Researcher: The target is adenylyl-sulfate kinase from an Actinomycetes bacterium: MATSTCLWLTGQAGSGKRTVGRAVAADLNARGIAAIFIDDEAQNRYLAPGDEPLRWFCETLLANNVTVIVAISALHQSDREDLRSTLNRFLEVFLDAPAEVCAQRAGRADSGFETPHAAELRVPTANRSVAASSAQVISFLEESGVISDASA

The starting design is a 68-residue minibinder: MTTLERRLIQLLKNQVKKHRGAKSDKEFDLLLRRFKSLKPIYVKNMGEAAEKIFAYFEKKVAKARKSR

Computed backbone of the complex, before any changes:
């Protein structure tokens, strides 16, 4: 049985957070593991700050056995640490690509990005396909016991 | 029906139960606001079926407020 988890994807703008996050969610759902992907667009439209709506949203999904994959660029390390301390299961995945690669993809530098202190997984995304990057995340979830191997 | 869709429907059932247990108008109003904020995720993941599902559960929430 899979354990619902909040997967927080961090990385500079242009590192592949949205693309990899969508691929991971699709892979989990194809395996019969309920998963929802949330990005900055959802944050800006539906999960705006106030009354801690993002925390409530993640808690509610997790409590109903829905894994949440989050790629929200606007949050600082302290916001991630707050969620880590309050959610039952929280894993940070750092999508690591050189700043020049990210800037070229995004069309500008991400001067506000804070490299995570203690991400549970680092995924290099320069010169790698979305499929390879998302497979590394899935393998990590299997190794961590968050999801079962196919034989389970 | 996908596993995700089943979990999302069960989530709405659980929200109705929470509305039935609300102890104040302030708590109920917060729960109602948060319930309504879920709809876009349902639309994204269930399409047109989400409208009927949400309308059904909105009626259940309204009844829970009256029975308080």
């Amino acid at each position: 049985m899979a354990t619902s988890t909040c997967l927080w994807l961090t990385g500079q703008a242009g590192s592949g957070k949205r693309t990899v996050g969508r691929a991971v969610a699709a892979d989990l759902n194809a395996r019969g593991i309920a998963a929802i992907f949330i990005d900055d667009e959802a944050q800006n439209r539906y999960l705006a700050p106030g009354d801690e709506p993002l925390r409530w949203f993640c808690e509610t999904l997790l409590a109903n056995n829905v894994t949440v994959i989050v790629a929200i660029s606007a949050l600082h390390q302290s916001d991630r640490e707050d969620l880590r301390s309050t959610l039952n299961r929280f894993l940070e995945v750092f999508l690591d690509a050189p700043a020049e690669v990210c800037a070229q993809r995004a069309g500008r530098a991400d001067s506000g990005f804070e490299t995570p202190h203690a991400a549970e997984l680092r995924v290099p995304t320069a010169n790698r396909s979305v499929a390879a990057s998302s497979a590394q995340v899935i393998s990590f979830l299997e190794e961590s016991g968050v999801i079962s191997d196919a034989s389970a | 029906m996908t596993t995700l869709e089943r979990r999302l429907i069960q989530l709405l059932k659980n929200q109705v139960k929470k509305h039935r247990g609300a102890k104040s108008d302030k708590e109920f109003d917060l729960l109602l606001r948060r319930f309504k904020s879920l709809k876009p995720i349902y639309v994204k993941n269930m399409g047109e079926a989400a409208e009927k599902i949400f309308a059904y559960f909105e009626k259940k929430v309204a009844k829970a407020r009256k029975s308080r």

Where do they meet?

Modeller: Binder helix 1 lies along target Gly32, Ala34 and Ile36, and sets Leu11 against target Thr60, Leu61 and Asn64. Helix 2 covers the target's aromatic Tyr46, Trp56 and Phe57. All structures and effects on binding here are computed, not measured.

Researcher: Each round edits the best binder so far, the reference. What comes of tyrosine 42 to phenylalanine, lysine 44 to glutamate and lysine 52 to arginine?

Modeller: This is predicted to bind better and becomes the reference. On helix 2, Tyr42 has no stable partner, whereas Phe42 meets target Ile36, Phe57 and Leu61. Losing the hydroxyl plausibly suits that greasy patch. Positions 44 and 52 make no lasting contact, though their contribution cannot be excluded.

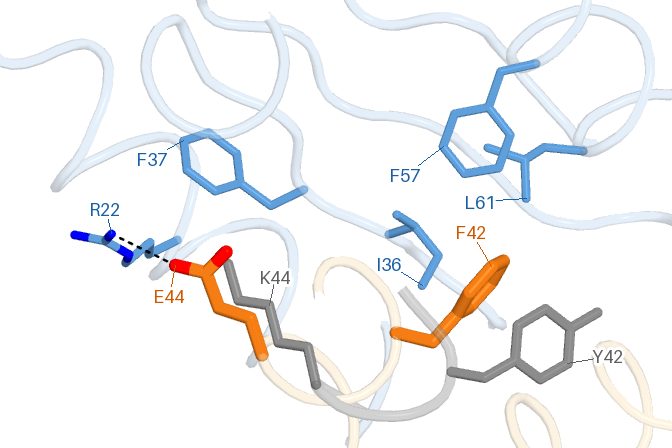
Tyrosine 42 to phenylalanine and lysine 44 to glutamate (old gray, new orange), with target Arg22, Ile36 and Phe57 in blue. Here and below, any dashes link polar atoms that lie close in one sampled model; some don't hold up in repeat predictions, and the text doesn't count them.

Researcher: Arginine 7 to lysine, leucine 11 to phenylalanine and leucine 38 to methionine?

Modeller: Predicted affinity is lower. Lys7 and Met38 keep their partners, but Phe11 loses target Leu61, and binder Asn14 loses its hydrogen bond to target Asn64. The ring may fit less neatly than leucine.

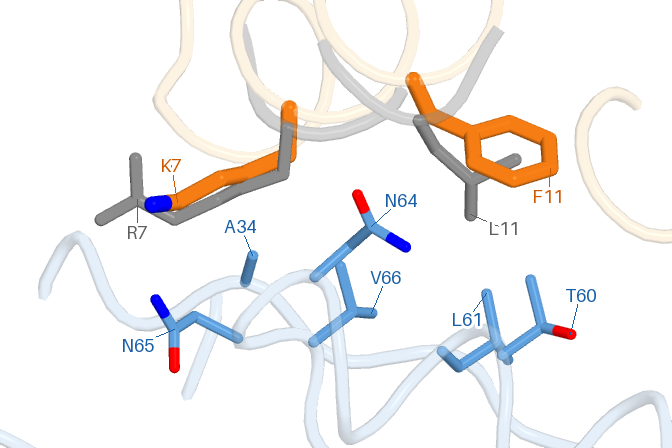
Arginine 7 to lysine and leucine 11 to phenylalanine, with target Ala34, Thr60 and Asn64.

Researcher: Leucine 4 to serine, leucine 11 to glutamate and asparagine 45 to leucine?

Modeller: The variant scores far below the reference and cannot be placed reliably. Helix 1 gives up the leucines covering target Ile36 and Leu61, and burying a charge at 11 is probably costly.

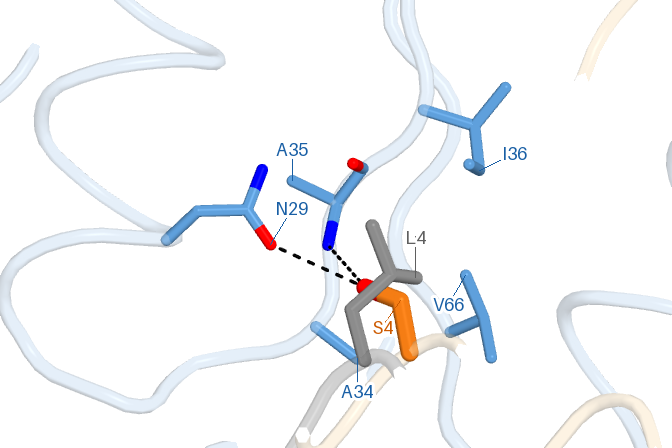
Leucine 4 to serine, with target Ala34, Ile36 and Val66.

Researcher: What about leucine 11 to asparagine, glutamine 15 to valine and serine 37 to glutamate?

Modeller: These are expected to reduce affinity greatly. Asn11 hydrogen-bonds to target Thr60 and Asn64, and Val15 rests on target Trp56 and Thr60. Those gains may not repay stripping water from an amide where leucine sat.

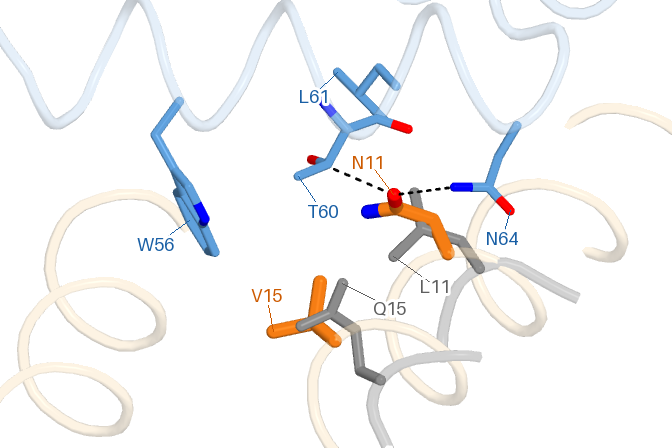
Leucine 11 to asparagine and glutamine 15 to valine, with target Trp56, Thr60 and Asn64.

Researcher: On helix 2, phenylalanine 35 to asparagine, leucine 38 to valine and phenylalanine 42 to tryptophan?

Modeller: The set is predicted to be very damaging, and no trustworthy arrangement emerges. The original residues together cover target Ile36, Trp56, Phe57 and Leu61. Shrinking two while enlarging the third may spoil that fit.

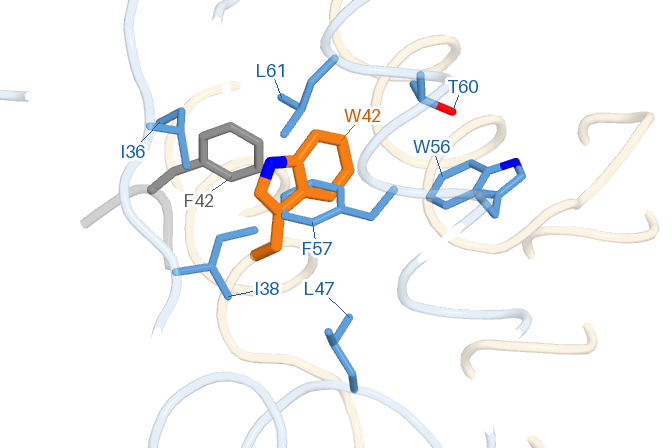
Phenylalanine 42 to tryptophan, overlaid on the reference pose, with target Ile36, Phe57 and Leu61.

Researcher: Leucine 11 to phenylalanine, glutamine 15 to methionine and asparagine 45 to aspartate?

Modeller: This is predicted to bind worse. Asp45 gains a salt bridge to target Arg22, and Phe11 reaches target Trp56. However, binder Leu4, Asn14 and Phe35 lose target Ile36, Asn64 and Trp56 respectively, perhaps because the larger ring shifts the helices.

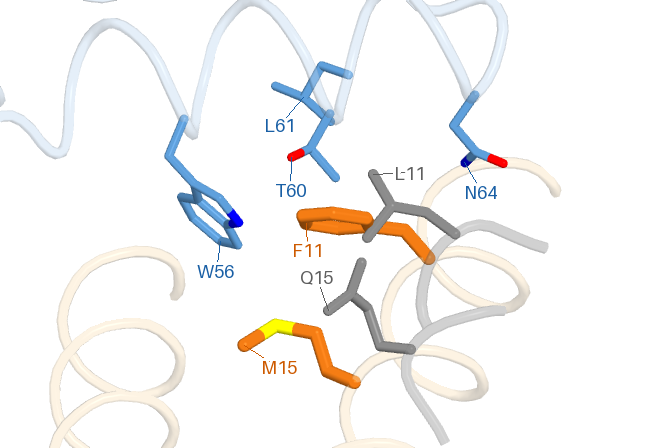
Leucine 11 to phenylalanine and glutamine 15 to methionine, with target Trp56 and Thr60.

Researcher: Threonine 3 to glutamate, glutamate 44 to aspartate and asparagine 45 to glutamine?

Modeller: Predicted affinity is higher, and all three edits carry forward. Asp44 forms a salt bridge with target Arg22. The longer Gln45 keeps the hydrogen bond to target Phe37's backbone and now also lies against that residue. Either could help, while Glu3 stays on target Gly32 but loses threonine's hydrogen bond.

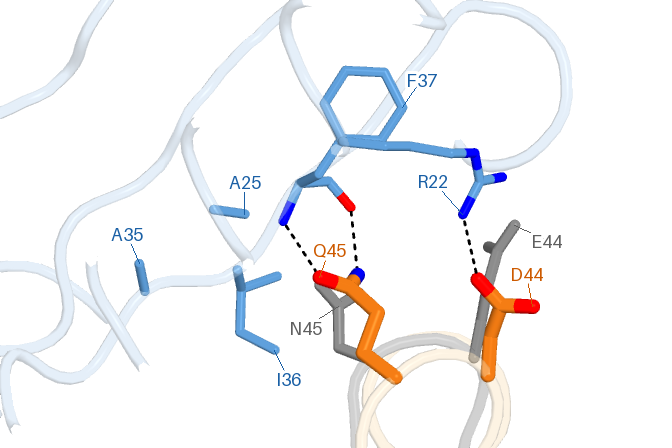
Asparagine 45 to glutamine and glutamate 44 to aspartate, with target Arg22, Ile36 and Phe37.

Researcher: Glutamate 3 to valine, histidine 19 to methionine and aspartate 44 to glutamate?

Modeller: This scores above the reference and replaces it. Glu44 trades the salt bridge for a hydrogen bond and packing with target Tyr46. Val3 still touches target Gly32, and Met19 has no stable partner. The contacts do not settle which edit helps.

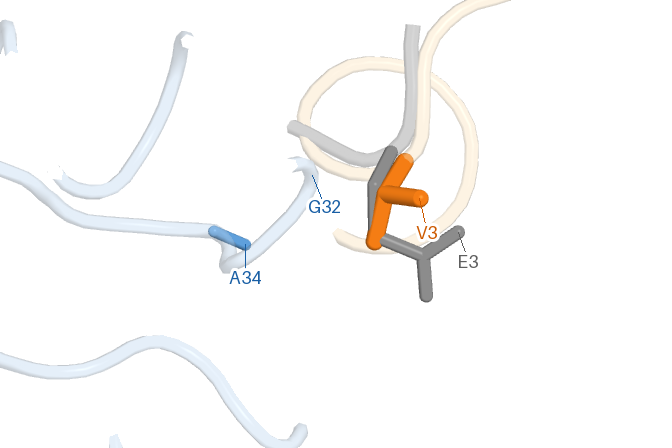
Glutamate 3 to valine, with target Gly32 and Ala34.

Researcher: Valine 3 to glutamate, leucine 4 to alanine and, on helix 3, tyrosine 56 to lysine?

Modeller: They are predicted to be tolerated, without gain, so the reference stays. Ala4 keeps target Ala34 but no longer reaches Ile36, suggesting that this contact is dispensable. Binder position 56 remains out of contact.

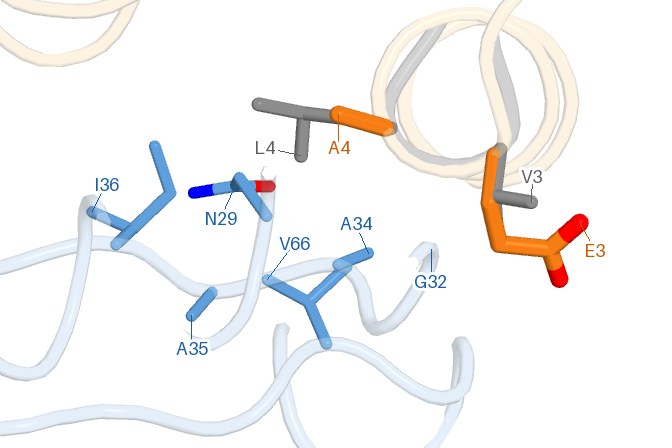
Leucine 4 to alanine and valine 3 to glutamate, with target Gly32, Ala34 and Ile36.

Researcher: Valine 3 to glutamate, proline 40 to lysine and glutamine 45 to asparagine?

Modeller: Predicted affinity is about the same. Lys40 leans on target Tyr46 as proline does. Asn45 gives up packing against target Phe37 but preserves the backbone hydrogen bond, so either amide seems adequate.

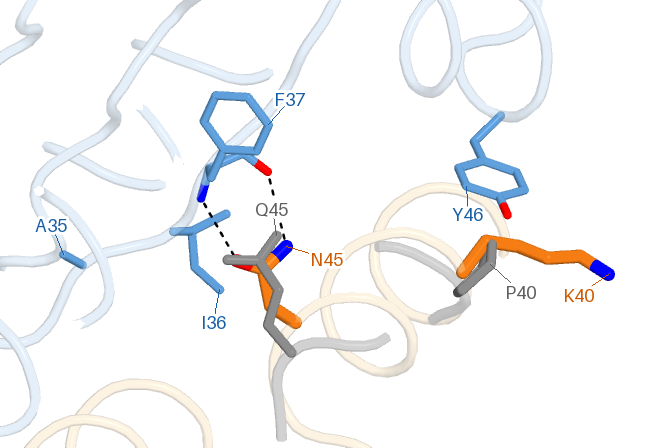
Glutamine 45 to asparagine and proline 40 to lysine, with target Phe37 and Tyr46.

Researcher: How do leucine 4 to methionine, arginine 33 to lysine and phenylalanine 42 to methionine fare?

Modeller: They score level with the reference. Met4 adds target Ala35 and Val66 without evident benefit, and position 33 still only grazes target Ala48. Met42 keeps target Ile36 and Leu61, suggesting that a nonpolar chain can stand in for the ring.

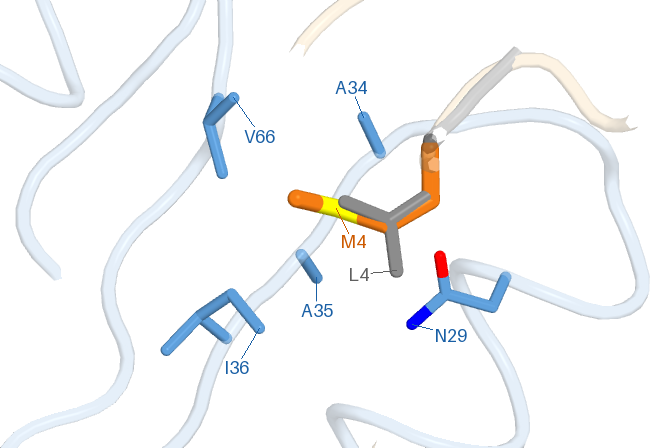
Leucine 4 to methionine, with target Ala34, Ala35, Ile36 and Val66.

Researcher: Leucine 11 to proline, arginine 34 to lysine and leucine 38 to serine?

Modeller: This is predicted to bind far worse, with no dependable placement. Proline probably distorts helix 1, while serine removes the nonpolar cover over target Trp56 and Phe57. Their effects cannot be separated.

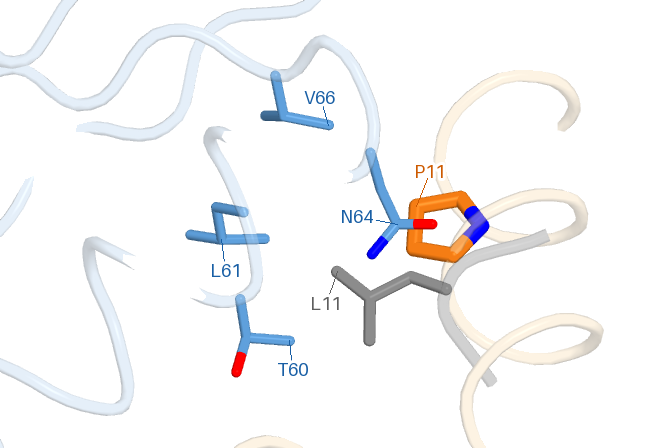
Leucine 11 to proline, with target Thr60, Leu61 and Asn64.

Researcher: Arginine 7 to asparagine, serine 37 to leucine and glutamate 44 to valine?

Modeller: Expected affinity hardly moves. Asn7 loses target Val66 but hydrogen-bonds to the backbone of target Asn65. Leu37 adds target Trp56, while Val44 lets go of target Tyr46. Gains and losses may cancel, or each may matter little.

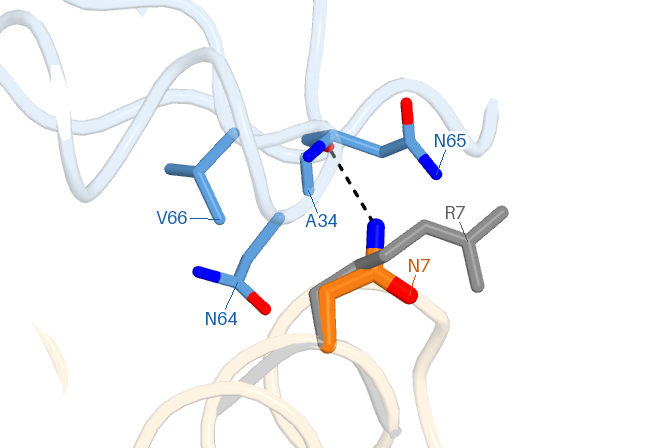
Arginine 7 to asparagine, with target Ala34, Asn65 and Val66.

Researcher: Glutamine 10 to threonine, leucine 30 to aspartate and arginine 34 to methionine?

Modeller: The edits are predicted to be neutral. Met34 lacks arginine's hydrogen bond to the backbone of target Asp51 but still lies on target Trp56. New bonds from binder Ser37 to the target backbone may compensate. Positions 10 and 30 are peripheral.

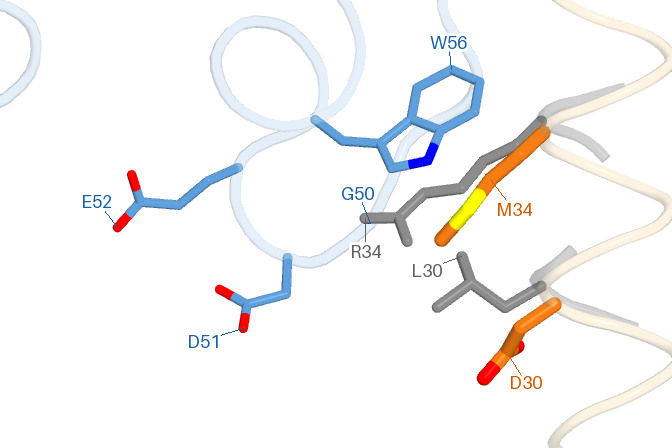
Arginine 34 to methionine and leucine 30 to aspartate, with target Asp51 and Trp56.

Researcher: Leucine 11 to arginine, leucine 30 to alanine and glutamine 45 to asparagine?

Modeller: Predicted affinity is far lower. Arg11 retains only target Thr60, and binder Asn14 loses its bond to target Asn64. Since Asn45 and an edit at 30 are tolerated in other rounds, the long, charged Arg11 is the likeliest cause.

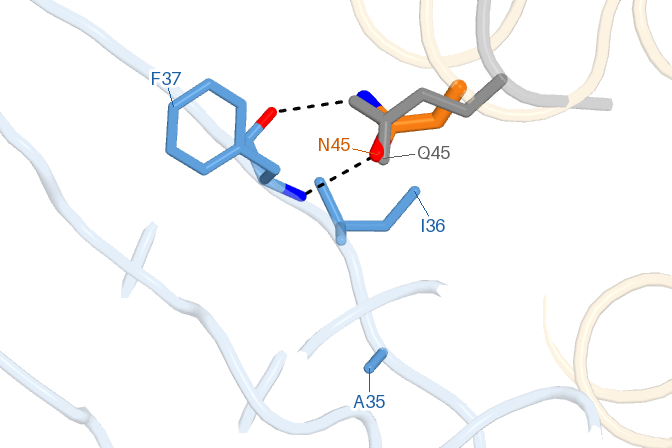
Glutamine 45 to asparagine, with target Ala35, Ile36 and Phe37.

Researcher: Glutamine 10 to glutamate, asparagine 14 to valine and glutamine 45 to asparagine?

Modeller: This scores about the same as the reference. Val14 merely brushes target Asn64 and cannot make asparagine's hydrogen bond. Losing that bond is therefore unlikely to explain the setbacks with position 11 variants.

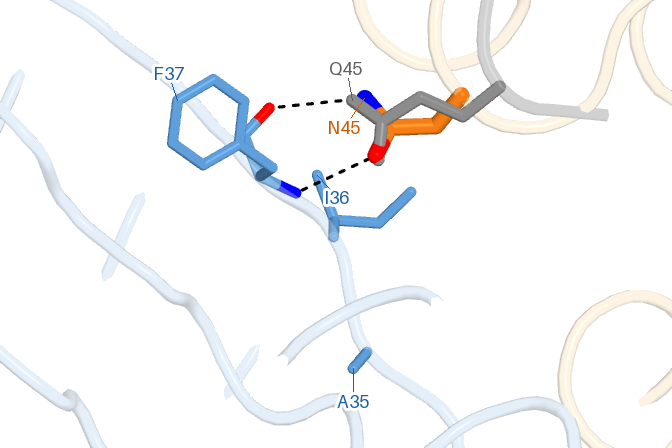
Glutamine 45 to asparagine, beside target Ile36 and Phe37.

Researcher: Glutamine 10 to methionine, leucine 11 to phenylalanine and leucine 38 to proline?

Modeller: These are expected to reduce affinity. Phe11 reaches target Trp56 and Phe57 but leaves Asn64. Pro38 loses target Trp56 and may strain helix 2, since proline cannot donate a backbone hydrogen bond.

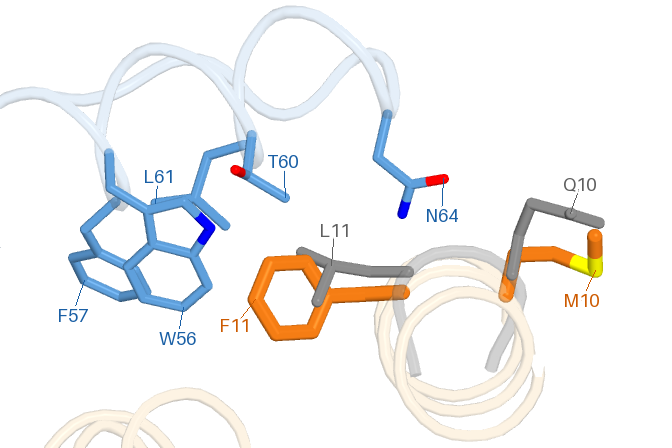
Leucine 11 to phenylalanine and glutamine 10 to methionine, with target Trp56, Phe57 and Asn64.

Researcher: Leucine 11 to glutamine, arginine 34 to glutamine and glutamine 45 to isoleucine?

Modeller: The variant scores far below the reference. Gln11 hydrogen-bonds to target Thr60 and Asn64 but abandons Leu61, again suggesting that polar bonds cannot replace leucine's packing. Gln34 and Ile45 also lose bonds to the backbone of target Asp51 and Phe37 respectively, so the cost may be shared.

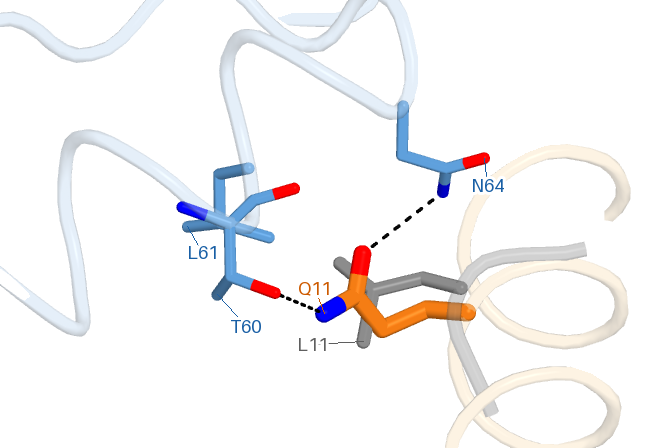
Leucine 11 to glutamine, with target Thr60, Leu61 and Asn64.

Researcher: Arginine 7 to tyrosine, leucine 38 to phenylalanine and isoleucine 41 to threonine?

Modeller: This is predicted to bind worse. Phe38 extends to target Thr60 and Leu61, but Thr41 loses target Tyr46 and Leu47, and Tyr7 loses target Val66. The ring may crowd the interface, or the smaller, polar threonine may leave nonpolar surface uncovered.

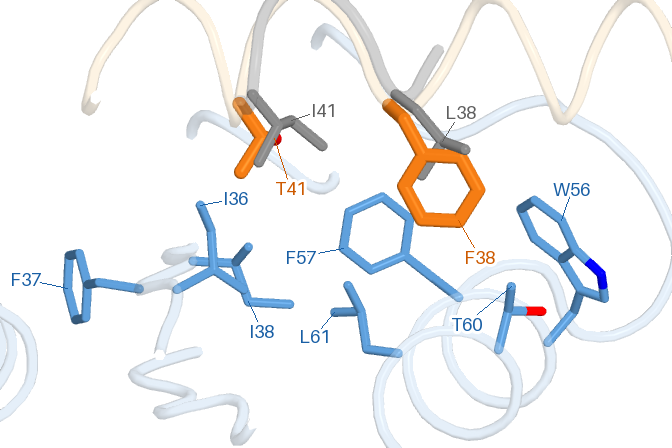
Isoleucine 41 to threonine and leucine 38 to phenylalanine, with target Ile36, Trp56 and Phe57.

Researcher: Which design is best overall?

Modeller: The reference from round eight, predicted to bind far better than the start: MTVLERRLIQLLKNQVKKMRGAKSDKEFDLLLRRFKSLKPIFVEQMGEAAERIFAYFEKKVAKARKSR

It differs from the starting binder at Val3, Met19, Phe42, Glu44, Gln45 and Arg52.

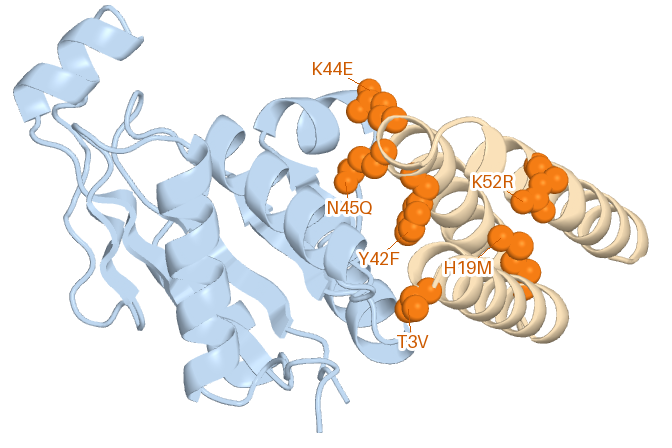
The final complex, with the target pale blue, the binder pale orange and side chains changed from the start as orange spheres.

Researcher: What does this target want from a binder?

Modeller: The predictions favor a snug nonpolar center: Leu11 against target Thr60 and Leu61, Leu38 on target Trp56 and Phe57, Ile41 among target Tyr46, Leu47 and Phe57, and phenylalanine or methionine at 42 against target Ile36 and Leu61. Beside it, they favor an amide at 45 bonding to target Phe37's backbone. Binder positions 3, 4, 7, 14, 34, 37, 40 and 44 are more forgiving.

They disfavor polar, charged or aromatic residues at 11, proline at 11 or 38, and trading away Leu38 or Ile41. Because the edits come in groups, these preferences are inferences, best supported at 11. Extra contacts alone do not ensure higher predicted affinity.